# Editing a nanobody against an HTH CENPB-type domain-containing protein

The target is an HTH CENPB-type domain-containing protein from Bacteroidota.

Target sequence: MAIPTNITREHVLRAIQRVDREGIPPRRNSRKWFLEYDKELYPVKLLISWANEFANGEELDSDPNVFILDMARKYLESLDFTIVNIALTKH

Starting nanobody, numbered sequentially along the chain: QGQLVESGGGLVQPGGSLRLSCADAGSSINGYLMGWYRQAPGKERELVARIDSGGITAYADFVKGRFTISRDNAKSTLYLQMNSLKPEDTAMYYCAKVVLRPGNRRTMYWGQGTRVTVSA

All structures and changes in binding are computational predictions, unconfirmed by measurement.

## Trial 1

True or false: compared with the starting nanobody, Thr107→Gln changes binding very little.

Result: False; predicted binding deteriorates sharply, and the parent sequence (the best design so far) stays as it is. Thr107, in the binder's CDR3 loop, rests against target Lys39 and hydrogen-bonds to target Glu40. With glutamine, the binder cannot be placed reliably, suggesting that a longer side chain fits poorly even when polar.

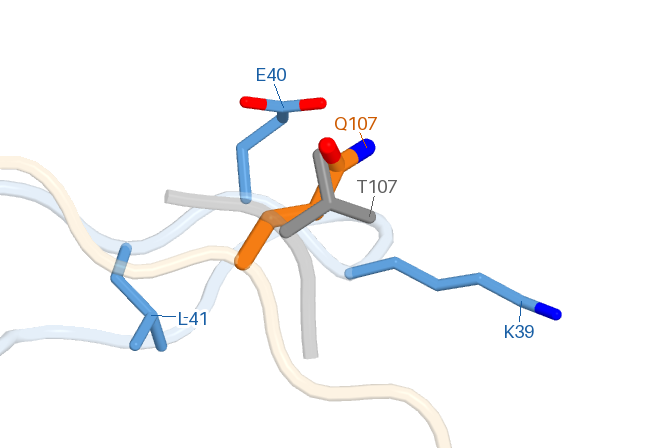
Thr107→Gln overlaid on the parent pose, with the old side chain gray, the new one orange, and target Lys39, Glu40 and Leu41 blue. These views use one predicted model apiece and draw its polar contacts as dashes; the text goes by what most predictions agree on, which may be fewer bonds.

## Trial 2

Does the Met108→Ile variant represent an improvement in binding?

Result: Yes, a predicted improvement, and the edit is kept. In CDR3, methionine touches target Leu41 and Ile86, whereas isoleucine touches target Glu36, Lys39 and Leu41. The backbone hydrogen bond to Lys39 remains, and binder Tyr37 gains contact with target Val84. A compact, less flexible hydrophobic side chain may sit more snugly here.

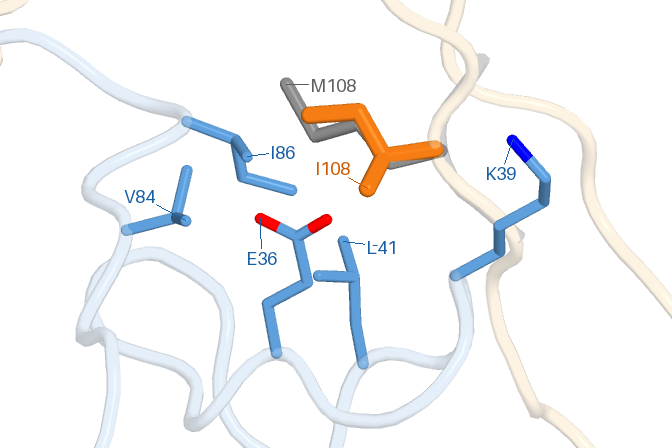
Met108→Ile with target Glu36, Lys39, Leu41, Val84 and Ile86.

## Trial 3

Does Tyr59→Trp make this nanobody a better binder?

Result: No, it is predicted to be much the same, so tyrosine stays. Either ring at this CDR2 position only grazes target Leu88, leaving little use for extra aromatic surface. Binder Asp61 loses its salt bridge to target Lys90, and binder Ile108 its packing against target Lys39, at no evident cost.

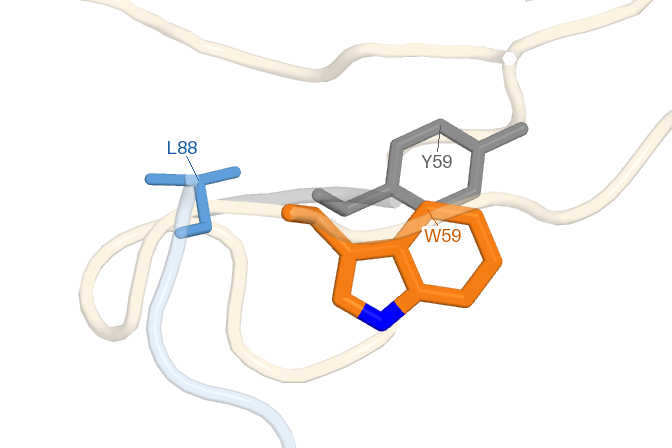
Tyr59→Trp beside target Leu88.

## Trial 4

What is your verdict on Ile29→Leu: a help, a hindrance, or neither?

Result: Neither, by prediction, and the edit is dropped. This CDR1 residue makes no lasting target contact in either form, and the two side chains are chemically alike. The salt bridge from binder Asp61 to target Lys90 disappears again, suggesting that it contributes little.

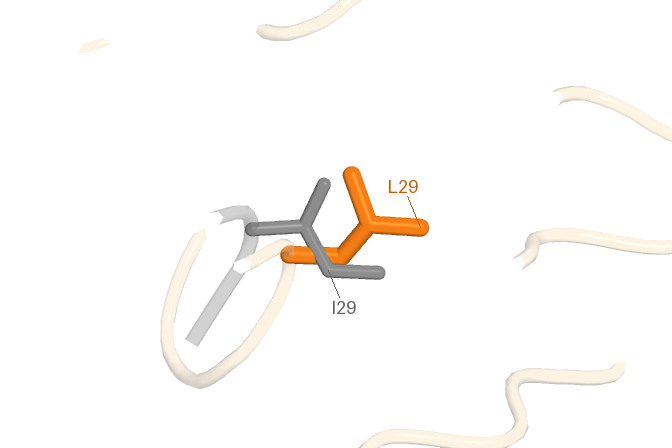
Ile29→Leu, with no target residue close enough to show.

## Trial 5

Is Asn104→Gly an upgrade?

Result: Yes, a predicted upgrade, and it joins the parent sequence. This CDR3 residue hydrogen-bonds to target Asn29 through its backbone, so the bond survives removal of the side chain. Next door, binder Arg105 gains a hydrogen bond to target Tyr42. Glycine allows backbone angles that other residues resist, which may help the loop settle.

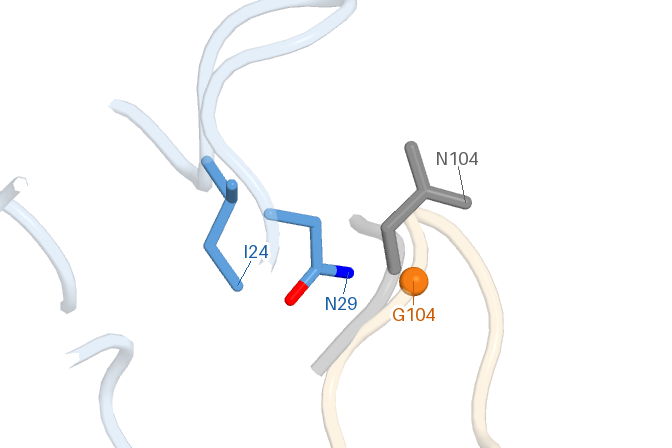
Asn104→Gly with target Ile24 and Asn29.

## Trial 6

Is binding preserved, improved, or reduced following Asn30→Gly?

Result: Preserved in the prediction; the edit is not kept. Neither residue at this CDR1 position steadily engages the target. Two contacts lapse without apparent penalty: binder Leu33 with target Ile86, and binder Tyr109 with target Lys39.

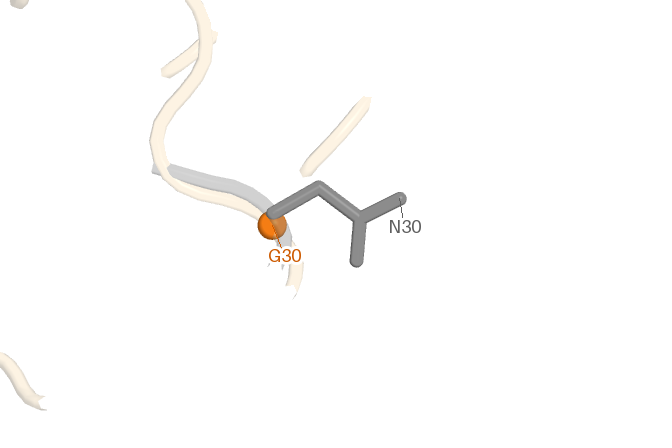
Asn30→Gly, with no target residue near enough to draw.

## Trial 7

True or false: compared with the parent sequence, Thr107→Trp changes binding very little.

Result: False; computed binding deteriorates greatly, so threonine stays. Where threonine meets target Lys39 and Glu40, tryptophan yields no dependable bound arrangement. The flanking binder residues, 106 and 108, both bond to the target's backbone, probably holding position 107 too close to accommodate either glutamine or a large ring.

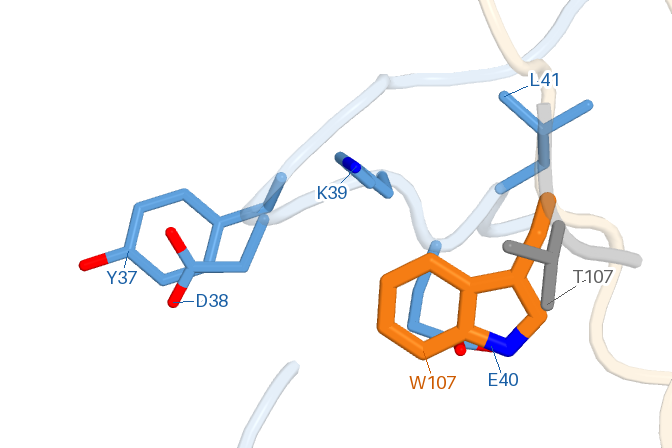
Thr107→Trp overlaid on the parent pose, with target Tyr37, Asp38, Lys39, Glu40 and Leu41.

## Trial 8

Does the Arg105→Thr variant represent an improvement in binding?

Result: No, a large predicted regression, and it is discarded. Arg105 in CDR3 forms salt bridges with target Asp20 and Glu40, hydrogen-bonds to target Tyr42, and lies against target Val19 and Ile24. The threonine variant has no trustworthy placement. Short and uncharged, threonine presumably cannot replace arginine's reach or its attraction to the acidic pair.

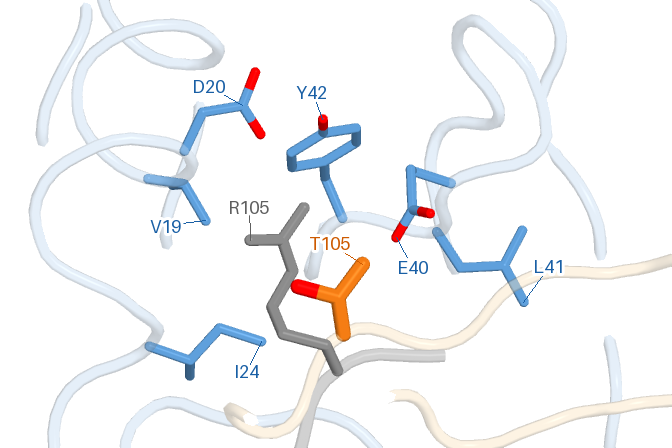
Arg105→Thr overlaid on the parent pose, with target Val19, Asp20, Ile24, Glu40, Leu41 and Tyr42.

## Trial 9

Does Ile108→Met make this nanobody a better binder?

Result: No, a far worse one by prediction, so isoleucine stays. Its contacts with target Glu36, Lys39 and Leu41 give way to an uncertain binding geometry. The direction agrees with Trial 2, but the contacts do not explain why methionine fares so badly now that binder Gly104 is present.

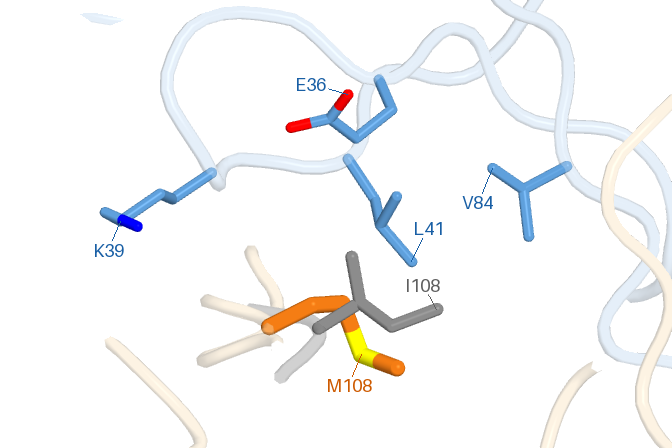
Ile108→Met with target Glu36, Lys39, Leu41 and Val84.

## Trial 10

Would you call Gly104→Thr a help, a hindrance, or neither?

Result: A predicted hindrance, and glycine is retained. Threonine keeps the backbone bond to target Asn29 and adds a side-chain hydrogen bond to it, but binder Arg106 loses its own bond to that residue. The new bond may simply displace an existing one while restricting the loop.

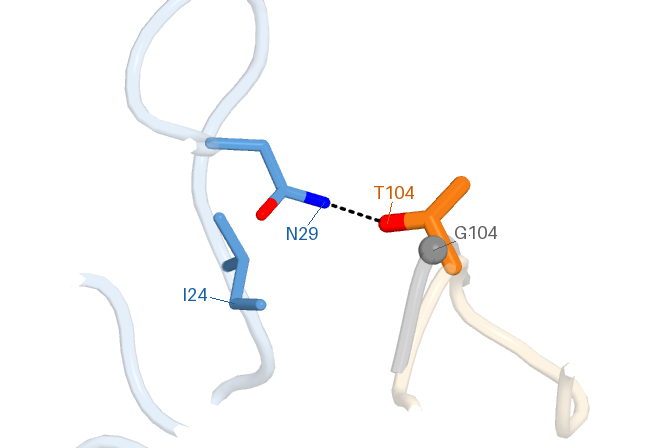
Gly104→Thr with target Ile24 and Asn29.

## Trial 11

Is Tyr32→Ala an upgrade?

Result: Yes, a computed upgrade, carried forward alongside Ile108 and Gly104. Neither tyrosine nor alanine at this CDR1 position touches the target consistently, and elsewhere binder Leu47 loses contact with target Asn85. The contacts do not explain the gain.

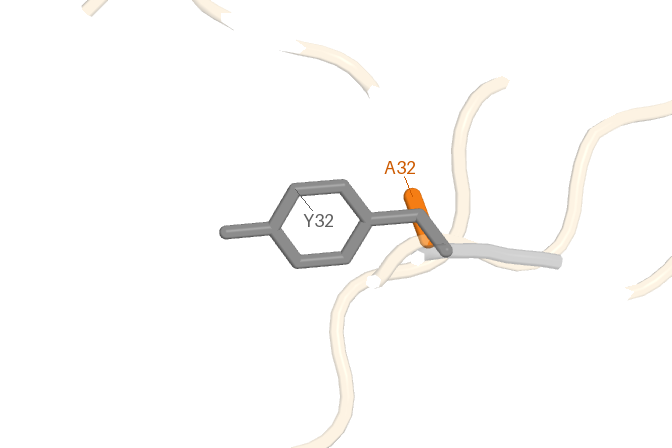
Tyr32→Ala, with no target residue close enough to show.

## Trial 12

With Ala32 now in the binder, is binding preserved, improved, or reduced following Asn30→Gly?

Result: Preserved, as modelled, and asparagine stays. Position 30 still has no stable target contact before or after the edit. Trimming the nearby tyrosine does not appear to change its tolerance for glycine.

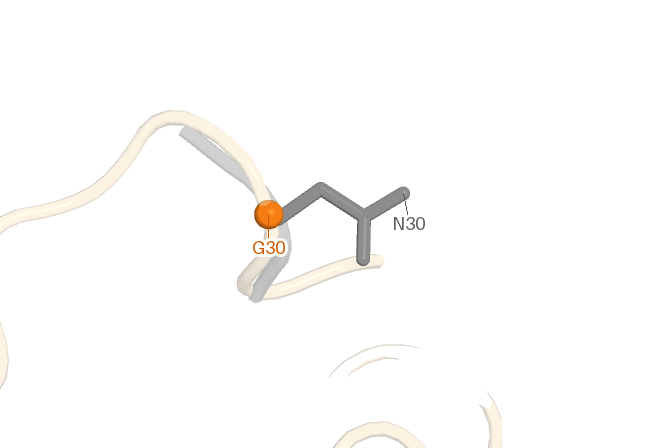
Asn30→Gly, with no target residue within drawing range.

## Trial 13

True or false: compared with the parent sequence, Ala58→Ser changes binding very little.

Result: True, according to the prediction, and the parent sequence is unchanged. Both small side chains at this CDR2 position sit against target Leu88. Serine's hydroxyl gains no hydrogen bond to the target, so the two seem to do the same job.

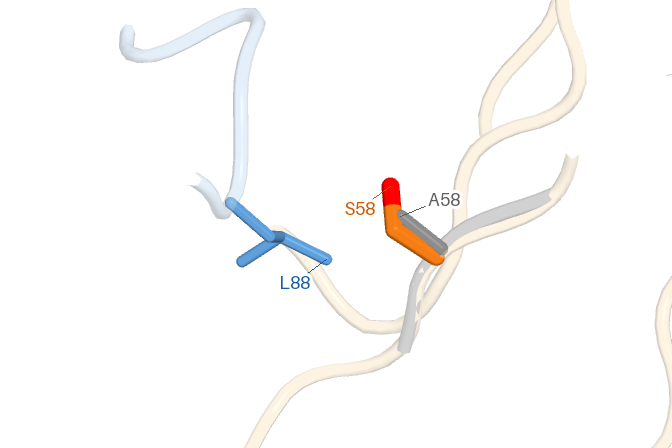
Ala58→Ser beside target Leu88.

## Trial 14

Does the Gly104→Leu variant represent an improvement in binding?

Result: No, a predicted regression, and it is dropped. The backbone bond to target Asn29 persists, and binder Arg105 even gains contact with target Val19. Leucine adds no packing of its own, however. Since no contact is lost, the cost may lie in the loop's shape.

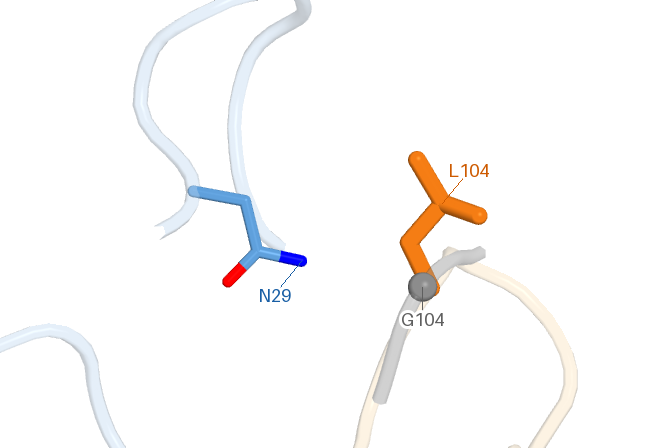
Gly104→Leu beside target Asn29.

## Trial 15

Does Arg50→Trp make this nanobody a better binder?

Result: No, its expected binding is about the same, so arginine stays. In CDR2, Arg50 only brushes target Ile86, Ala87 and Leu88, whereas tryptophan lies against Ile86 and hydrogen-bonds to its backbone. Binder Leu47 and Val98 gain contact with target Asn85 and Ile86, respectively, while binder Leu33 loses Ile86. This looks like an exchange of comparable packing arrangements.

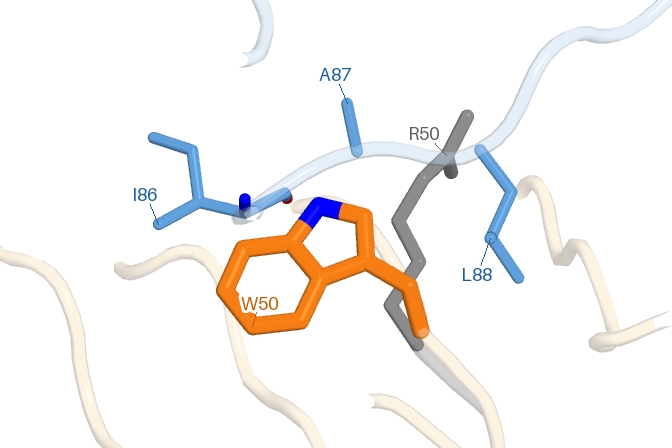
Arg50→Trp with target Ile86, Ala87 and Leu88.

## Trial 16

What is your verdict on Gly104→Ile: a help, a hindrance, or neither?

Result: A major hindrance in the prediction, and glycine remains. Isoleucine touches target Ile24 but gives up the backbone bond to target Asn29. Binder Arg106 also loses its bond to the backbone of target Ser30, although binder Leu47 regains target Asn85. Bulk combined with branching next to the backbone probably distorts the loop more than threonine or leucine does.

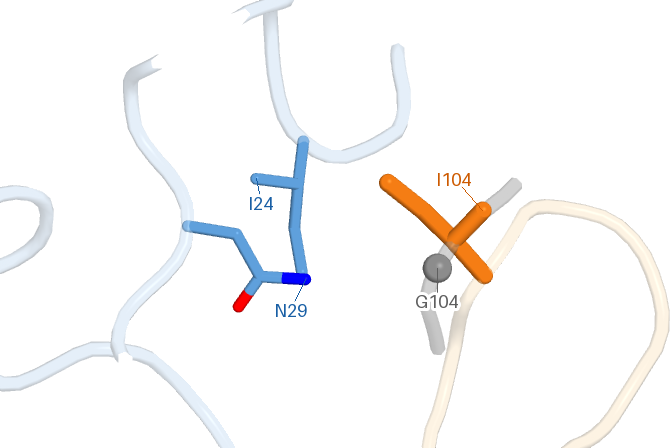
Gly104→Ile with target Ile24 and Asn29.

## Trial 17

Is Arg101→Glu an upgrade?

Result: No, a predicted downgrade, and it is not kept. Arg101 in CDR3 forms a salt bridge with target Glu40, while glutamate finds no steady partner. Binder Thr107 also loses its hydrogen bond to Glu40, though binder Arg105 gains contact with target Val19. Reversing the charge likely turns attraction into repulsion.

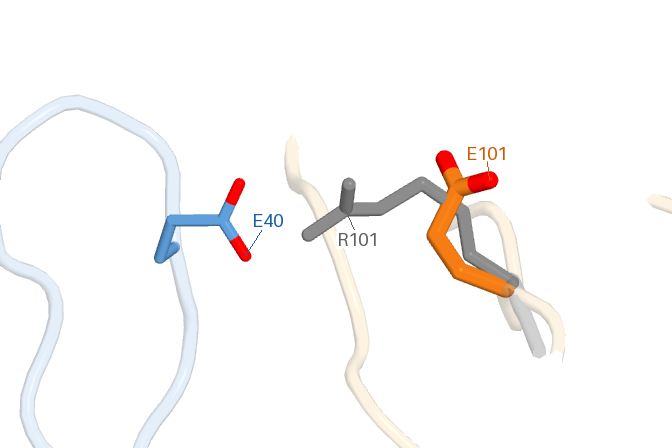
Arg101→Glu with target Glu40.

## Trial 18

Is binding preserved, improved, or reduced following Thr107→Ser?

Result: Preserved, by prediction, and threonine stays. Serine keeps the hydrogen bond to target Glu40 but loses the packing against target Lys39. Taken with glutamine and tryptophan, this suggests that small size and a hydroxyl matter more than threonine's methyl group.

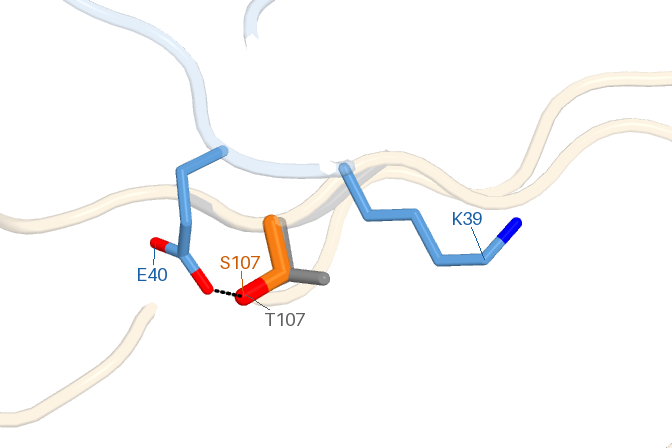
Thr107→Ser with target Lys39 and Glu40.

## Trial 19

True or false: compared with the parent sequence, Arg106→Trp changes binding very little.

Result: False; predicted binding deteriorates, and arginine is retained. At this CDR3 position, tryptophan keeps the packing against target Phe34 and Leu41 and the backbone bond to Leu41. Both it and binder Val98 gain target Ile86, but arginine's hydrogen bonds to target Asn29 and the Ser30 backbone vanish. Binder Leu47 also loses Ile86, and binder Arg105 its salt bridge to target Glu40. The new hydrophobic contacts apparently cannot repay these losses.

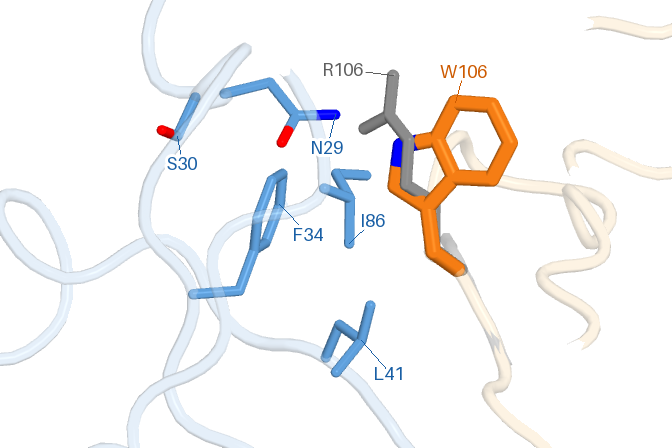
Arg106→Trp with target Asn29, Ser30, Phe34, Leu41 and Ile86.

## What the predictions favor

The best design carries Tyr32→Ala + Asn104→Gly + Met108→Ile. It is predicted to bind far better than the starting nanobody, with a confidently modelled interface.

Final sequence: QGQLVESGGGLVQPGGSLRLSCADAGSSINGALMGWYRQAPGKERELVARIDSGGITAYADFVKGRFTISRDNAKSTLYLQMNSLKPEDTAMYYCAKVVLRPGGRRTIYWGQGTRVTVSA

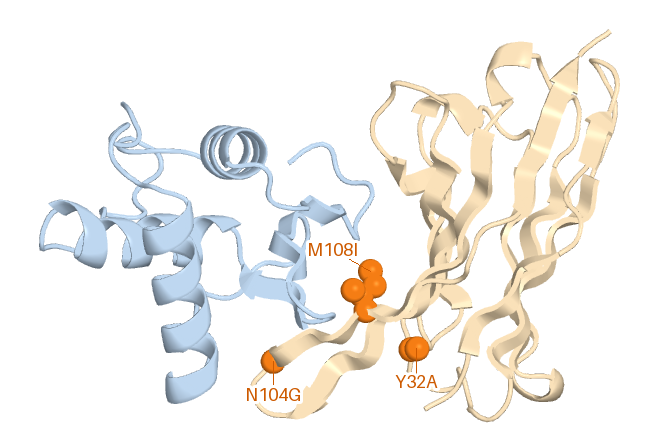
The final complex, with the target pale blue, the binder pale orange, and side chains that differ from the start as orange spheres.

Binder CDR3 carries most of the modelled interface. The predictions favor arginine at 101 and 105, where both meet target Glu40 and the latter also reaches target Asp20. They favor arginine at binder 106 too, where it combines packing with hydrogen bonding. Around these, the preferred binder residues are flexible glycine at 104, a small hydroxyl-bearing threonine or serine at 107, and compact, hydrophobic isoleucine at 108.

Binder Leu33, Tyr37, Leu47, Ala58 and Trp110 add a largely hydrophobic surface against target Val84 through Leu88. Alanine is favored over tyrosine at binder 32 for reasons the contacts leave open, while the edits tried at 29, 30, 50, 58 and 59 make little predicted difference.

In the binder, the predictions argue against a negative charge at 101, added bulk at 104, a short neutral residue at 105, tryptophan at 106, larger side chains at 107, and methionine at 108.